The target is a bacterial protein containing a dinitrogenase iron-molybdenum cofactor biosynthesis domain. The site combined a loop with a stretch of strand rich in isoleucine and lysine, and the binder was a nanobody, numbered here sequentially along its chain.

Target sequence: MKVGVVLEDEKGLNGDVCAHFGQCKYFLIADIDNDKKKIININIVPNLAQHGGGGCVAVDEILKHNVTHVIAGGMGMGAQQKFLSAAVKVFGCSGKVQTALDNLMKDSLGGIDPCLDHGKGDECH

Starting nanobody: QVQLQESGGGLVQAGGSLRLSCAASGSLIKFMVVGWYRQAPGKEREQVAGISTDGDTYYADSVKGRFTISRDNDTVYLQMNSLKPEDTAVYYCAADFSGDELEPDDYLYWGQGTQVTVSS

In silico complex, binder last:
């Protein structure tokens, strides 16, 4: 399982999930062993989306990393449709990256809120 | 895959000190829970120290007050003071991305080991 997480900052696993998929500068790409429920590797990559491309261009960038799952605080409906067409599962979560990944491995994440400008306070349940 | 590299082992007289270091490929150690293990000939491997990503620490009773585990962004260290012949073993760095557990039952990554020999 290959999980893309949008990052609020450069702190990787030690940081927070970004609230807006298309606006974040970095992705964390986690390789997860589904049988052991463990992170086996991470890679932090820049979002190389072109100027003015927004969320849909950011989808193309993260898909280059062969992700099967994506976690973000919020995501526009256009980006959600592109992920659906690529057979990529999308989940909504705010707060710590490590908590979001742990909840994903426990099947405890729900769907993502479209285009919400929610601040801090949404937790992964 | 992540590769761990230990350094700092060697021969030292009883009462002496050594400092072991552990680094991970790709500068990934800062995201990992790290433990130091040792195995003497004919004995089971035992964890002697551990450190979380937040800096919380664990020590086995046999090394408390003599060994200190610490970290920076690139390296985890084991400072070994007041060494005894009983500390003679191969020392292994072990690491996992499971950030909050100091004593995981099954670390994913292991170094090759470094020999520590304490002579009287």

At the start, the binder's CDR1 met the target's G12–N14 loop, I42 and I44, while CDR3 lay along target K38–I42. Every structure and binding change below is a computed prediction, not an experimental observation. Each trial edited the reference, meaning the best design so far.

## Trial 1: F97H+Y109I

F97H+Y109I sharply decreased predicted affinity. In CDR3, F97 had rested against target L13 and I39–I42, and Y109 had hydrogen-bonded to the target's I40 backbone. The variant could not be placed reliably. Histidine is more polar than phenylalanine and isoleucine lacks a hydroxyl, so either edit could have been responsible.

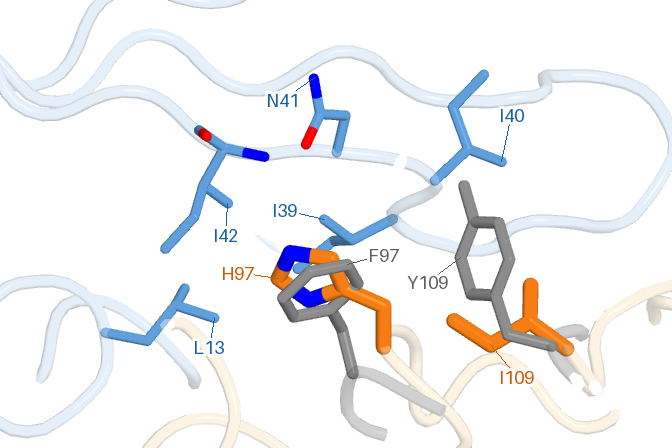
F97H+Y109I overlaid on the earlier pose near target L13 and I39–I42, with old side chains gray, new ones orange and target residues blue. Throughout, dashed lines are the polar contacts of just the one model drawn; some don't hold up in repeat predictions, and the text doesn't count them.

## Trial 2: L28Y+D106T

L28Y+D106T underperformed badly in silico. CDR1's L28 had touched target I42, and CDR3's D106 had made a backbone hydrogen bond with target K38. No dependable binding geometry emerged. Tyrosine's bulk or the loss of a negative charge near the lysine may have hurt.

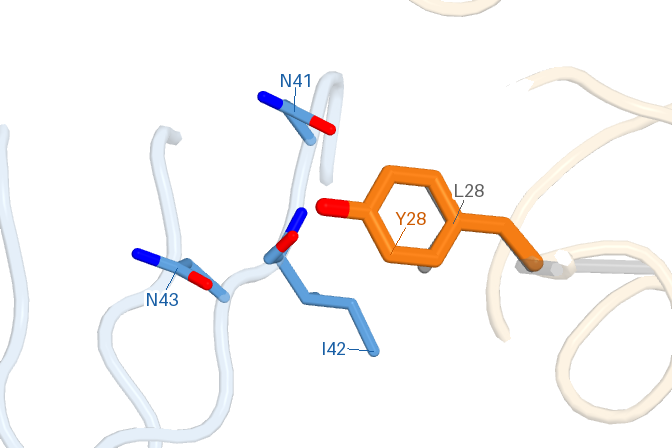
L28Y superimposed on the earlier pose, beside target N41, I42 and N43.

## Trial 3: S98N+Y109F

With S98N+Y109F, predicted affinity increased. Binder S98 had only grazed target K38, whereas N98 hydrogen-bonded to the target's K37 backbone and contacted I39. F109 traded tyrosine's hydrogen bond for packing against target I40, and binder L108 gained contact with target K38. An amide suits exposed backbone and a phenyl ring suits isoleucine, so either edit may have helped. Both entered the reference.

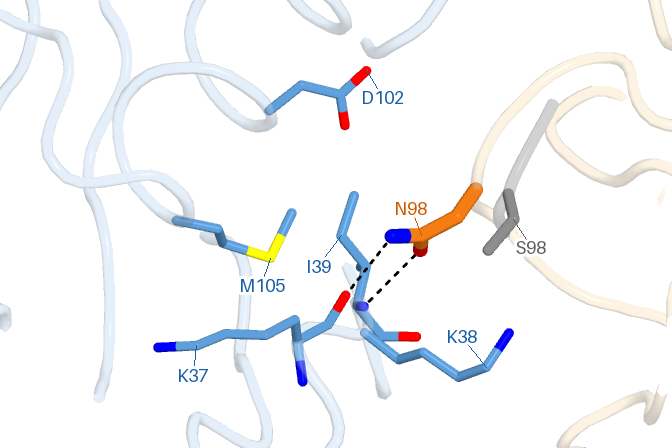
S98N with target K37, K38, I39, D102 and M105.

## Trial 4: D96Y+N98S

D96Y+N98S caused a large decrease in predicted affinity. CDR3's D96 had formed a salt bridge with target K38, which neutral tyrosine cannot do, and serine removed the amide at binder position 98. The variant's placement was uncertain. Since the starting design had managed with serine, D96Y was the likelier cause.

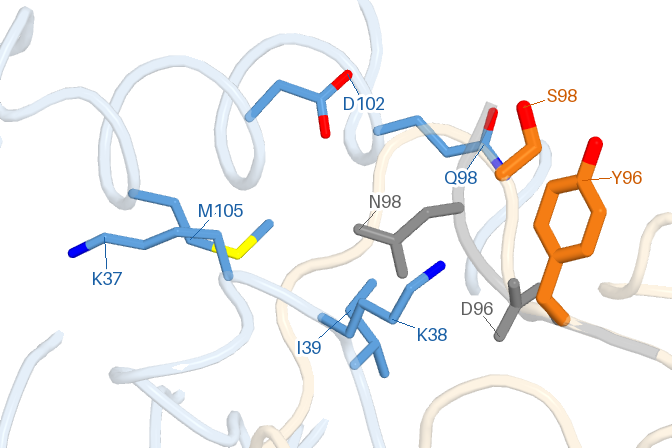
D96Y+N98S mapped onto the earlier pose, with target K37–I39, Q98, D102 and M105.

## Trial 5: S52N

S52N left predicted affinity essentially unchanged. Neither serine nor asparagine at this CDR2 position made lasting contact with the target, which probably explains the indifference. The reference kept serine.

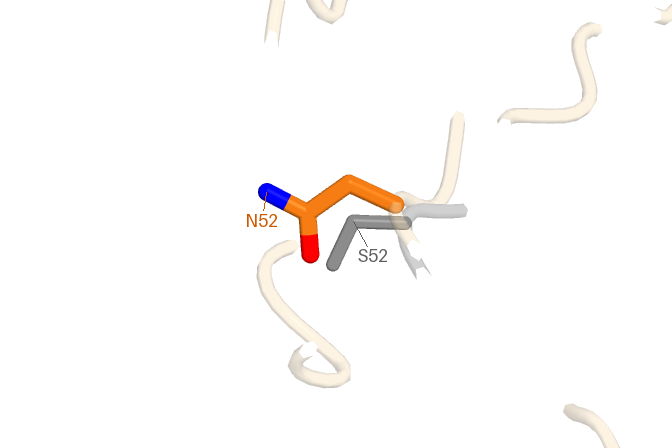
S52N, with no target residue near enough to draw.

## Trial 6: D96E+D106S

Predicted affinity decreased steeply with D96E+D106S. Binder D96 had been paired with target K38, and binder D106 had brushed the same lysine. The variant had no trustworthy pose. Glutamate keeps the charge but reaches farther, while serine drops it, so altered geometry or weaker attraction could have been at fault.

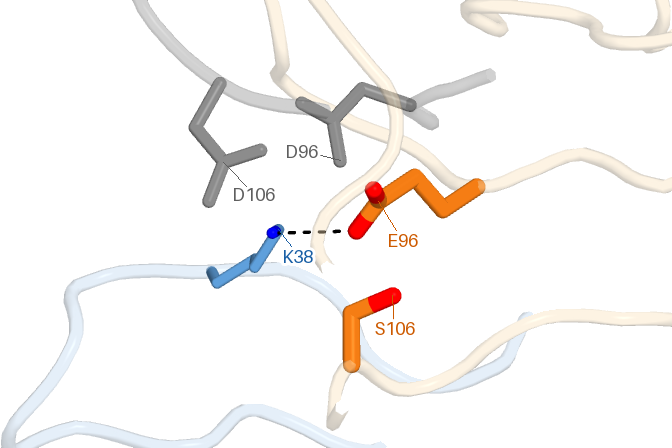
D96E+D106S around target K38.

## Trial 7: G99Q+D100G

G99Q+D100G outperformed the reference in silico. Neither original CDR3 residue had consistently touched the target. Afterwards, binder Q99 lightly met Q98 on a target helix, and G100 remained out of contact. So faint a contact hardly explains the gain, and moving the flexible glycine may have helped the loop settle. Both edits were carried forward.

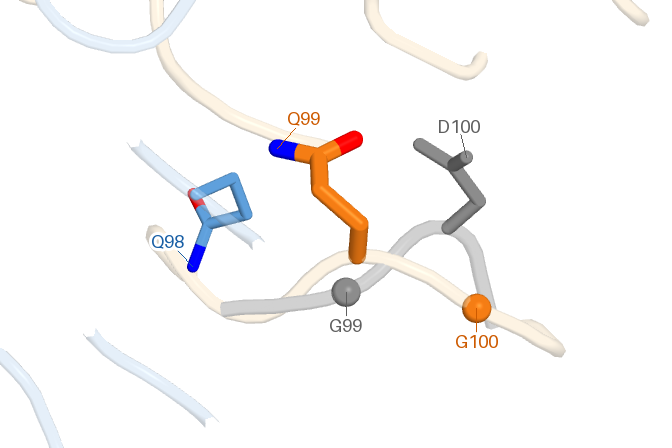
G99Q+D100G near target Q98.

## Trial 8: F97M+F109H

F97M+F109H fell far short of the reference in silico. Binder F97 had covered target L13 and I39–I42, with F109 against target I40, and the variant could not be positioned with confidence. Methionine is hydrophobic but lacks a flat ring, while histidine offers a smaller, more polar one. Either might have fitted these nonpolar surfaces poorly.

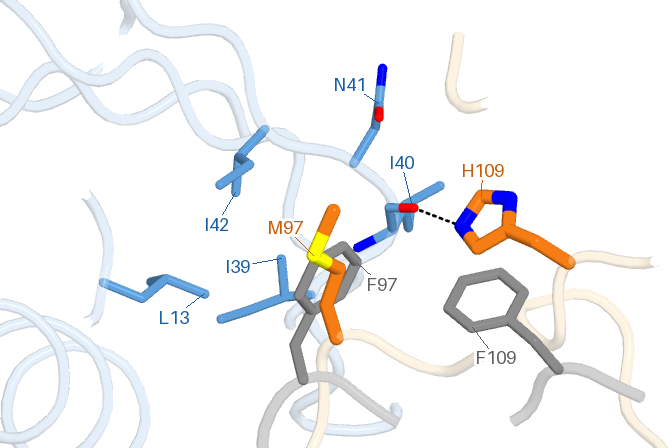
F97M+F109H against target L13 and I39–I42.

## Trial 9: P104R

P104R increased predicted affinity. The CDR3 proline had made no sustained target contact, and the arginine sat near target K38, a normally unfavorable meeting of like charges. Elsewhere, however, binder D106 gained a salt bridge with K38, F97 gained a backbone hydrogen bond with target Q98, and binder N98 recovered its bond to the target's K37 backbone. The benefit was probably indirect, perhaps because removing proline freed the loop to adjust. R104 joined the reference.

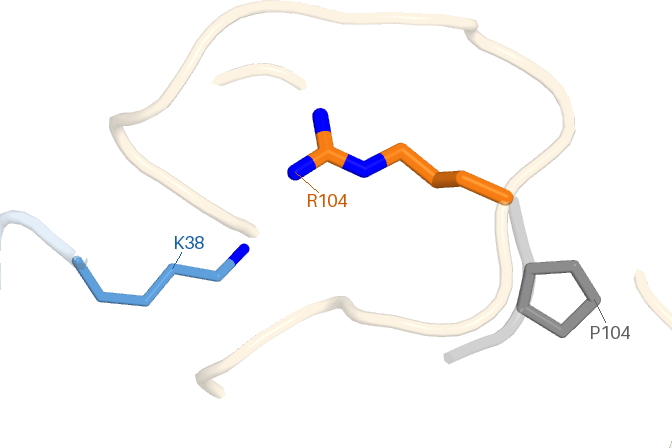
P104R beside target K38.

## Trial 10: F31L

After F31L, predicted affinity decreased greatly. CDR1's F31 had spanned target G12, L13, N14, I42 and I44, and with leucine no credible pose was found. This lone edit preserved hydrophobicity, suggesting that bridging the target's loop and strand depended on the ring's size and shape.

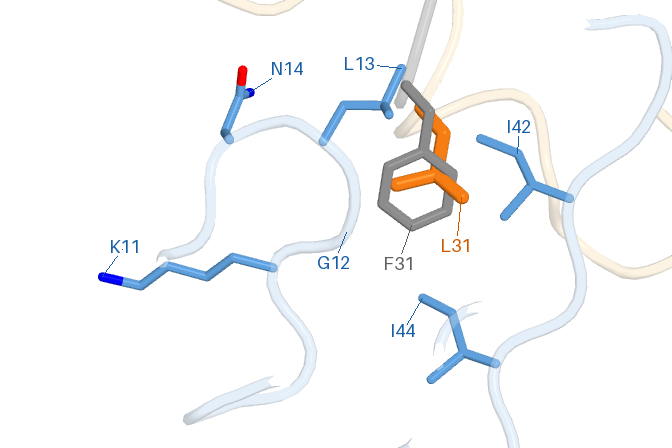
F31L among target K11–N14, I42 and I44.

## Trial 11: L28S+F97D

L28S+F97D underperformed by a wide margin in silico. Binder L28 had leaned on target I42, while F97 had covered the L13 and I39–I42 patch and made its backbone bond with target Q98. The variant's position was unresolved. Both edits removed nonpolar surface, and aspartate would be costly to bury against leucine and isoleucine.

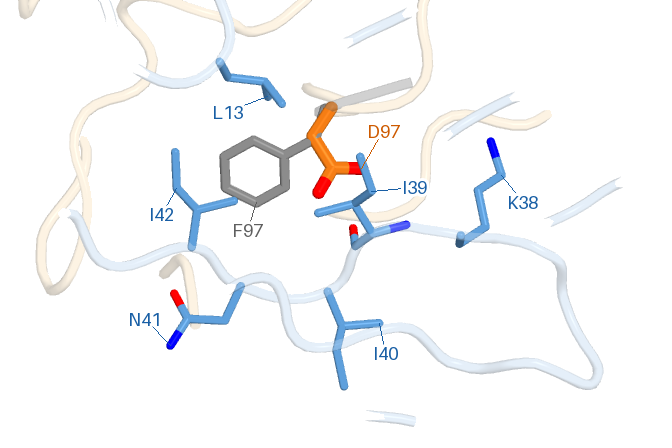
F97D laid over the earlier pose, with target L13 and K38–I42.

## Trial 12: Q99N+L108D

Q99N+L108D brought a major decrease in predicted affinity. Binder N99 lost glutamine's contact with target Q98, and CDR3's position 108 exchanged packing against target I40 for a salt bridge with K38. Binder D96 also stopped packing against K38, and the hydrogen bonds from F97 to target Q98 and from N98 to target K37 disappeared. The new ion pair apparently could not offset these losses.

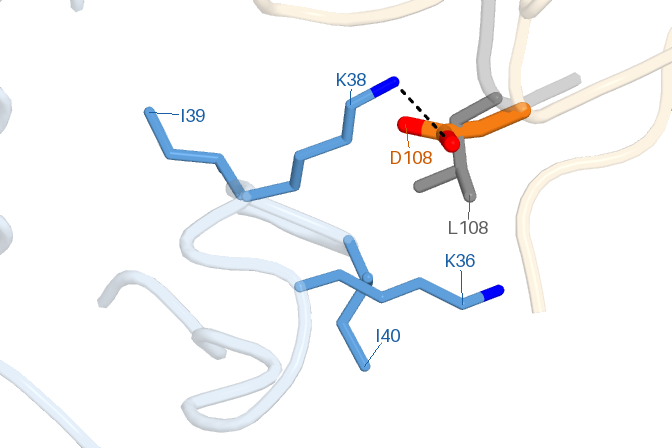
L108D near target K36, K38, I39 and I40.

## Trial 13: L28F

Predicted affinity decreased strongly with L28F. Phenylalanine still touched target I42, as leucine had, but binder F97 lost contact with target I40. The larger ring may have nudged the binder out of position, although that small change only partly explains so large a drop.

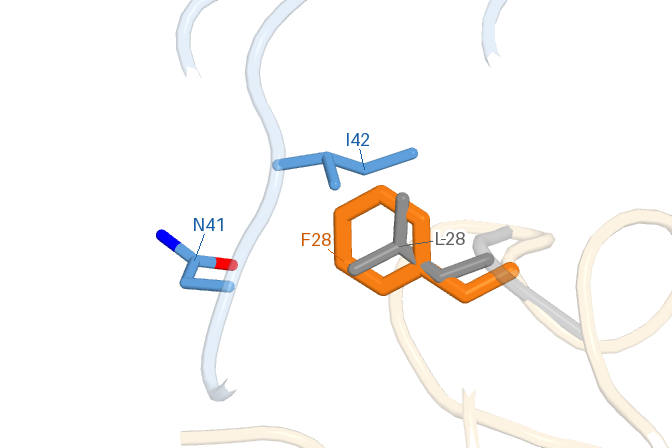
L28F next to target N41 and I42.

## Trial 14: Q99N

Q99N performed about as well as the reference in silico. The shorter amide still reached target Q98, though binder F31 lost contact with target G12. The reference kept glutamine. This tolerance pointed to L108D, alone or in combination, as the source of the drop in trial 12.

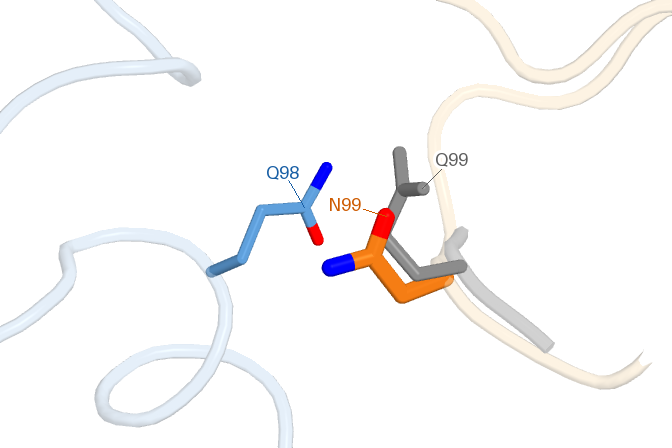
Q99N alongside target Q98.

## Trial 15: F97S+D106W

F97S+D106W heavily underperformed in silico, and no convincing complex emerged. Serine was presumably too small to cover target L13 and I39–I42 as F97 had. Tryptophan added bulk and could not reproduce D106's salt bridge with target K38. Their separate effects remained unknown.

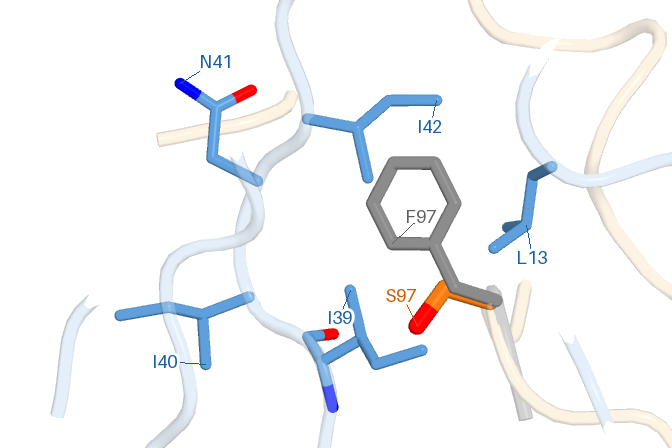
F97S set onto the earlier pose, facing target L13 and I39–I42.

## What the predictions favor

The best design came from trial 9 and carried S98N+G99Q+D100G+P104R+Y109F. It far outperformed the starting nanobody in silico, with a confidently modelled interface.

Final nanobody: QVQLQESGGGLVQAGGSLRLSCAASGSLIKFMVVGWYRQAPGKEREQVAGISTDGDTYYADSVKGRFTISRDNDTVYLQMNSLKPEDTAVYYCAADFNQGELERDDYLFWGQGTQVTVSS

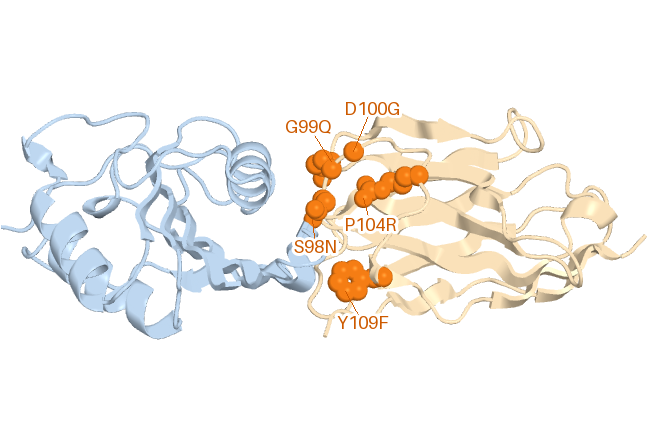
The final complex, with the target pale blue, the binder pale orange and side chains that differ from the start as orange spheres.

The predictions favor two phenylalanines on the target's hydrophobic patch: binder F31 across the loop, I42 and I44, and binder F97 over L13 and I39–I42. The evidence for F31 came from a single edit, whereas every F97 replacement fared poorly but had a partner edit. Around them, the favored binder had leucine at position 28 against target I42, and nonpolar L108 and F109 against target I40.

Polar contacts completed the interface. Binder D96 and D106 paired with target K38, N98 hydrogen-bonded to the target's K37 and I39 backbone, and K30 made a backbone bond with target N14. Either amide served at binder position 99. Arginine was favored over proline at position 104, probably for the loop's shape rather than for its charge.

The predictions argue against shrinking the binder's two central rings, putting an aromatic at position 28, disturbing the aspartates around target K38, or trading hydrophobic contact with target I40 for another salt bridge.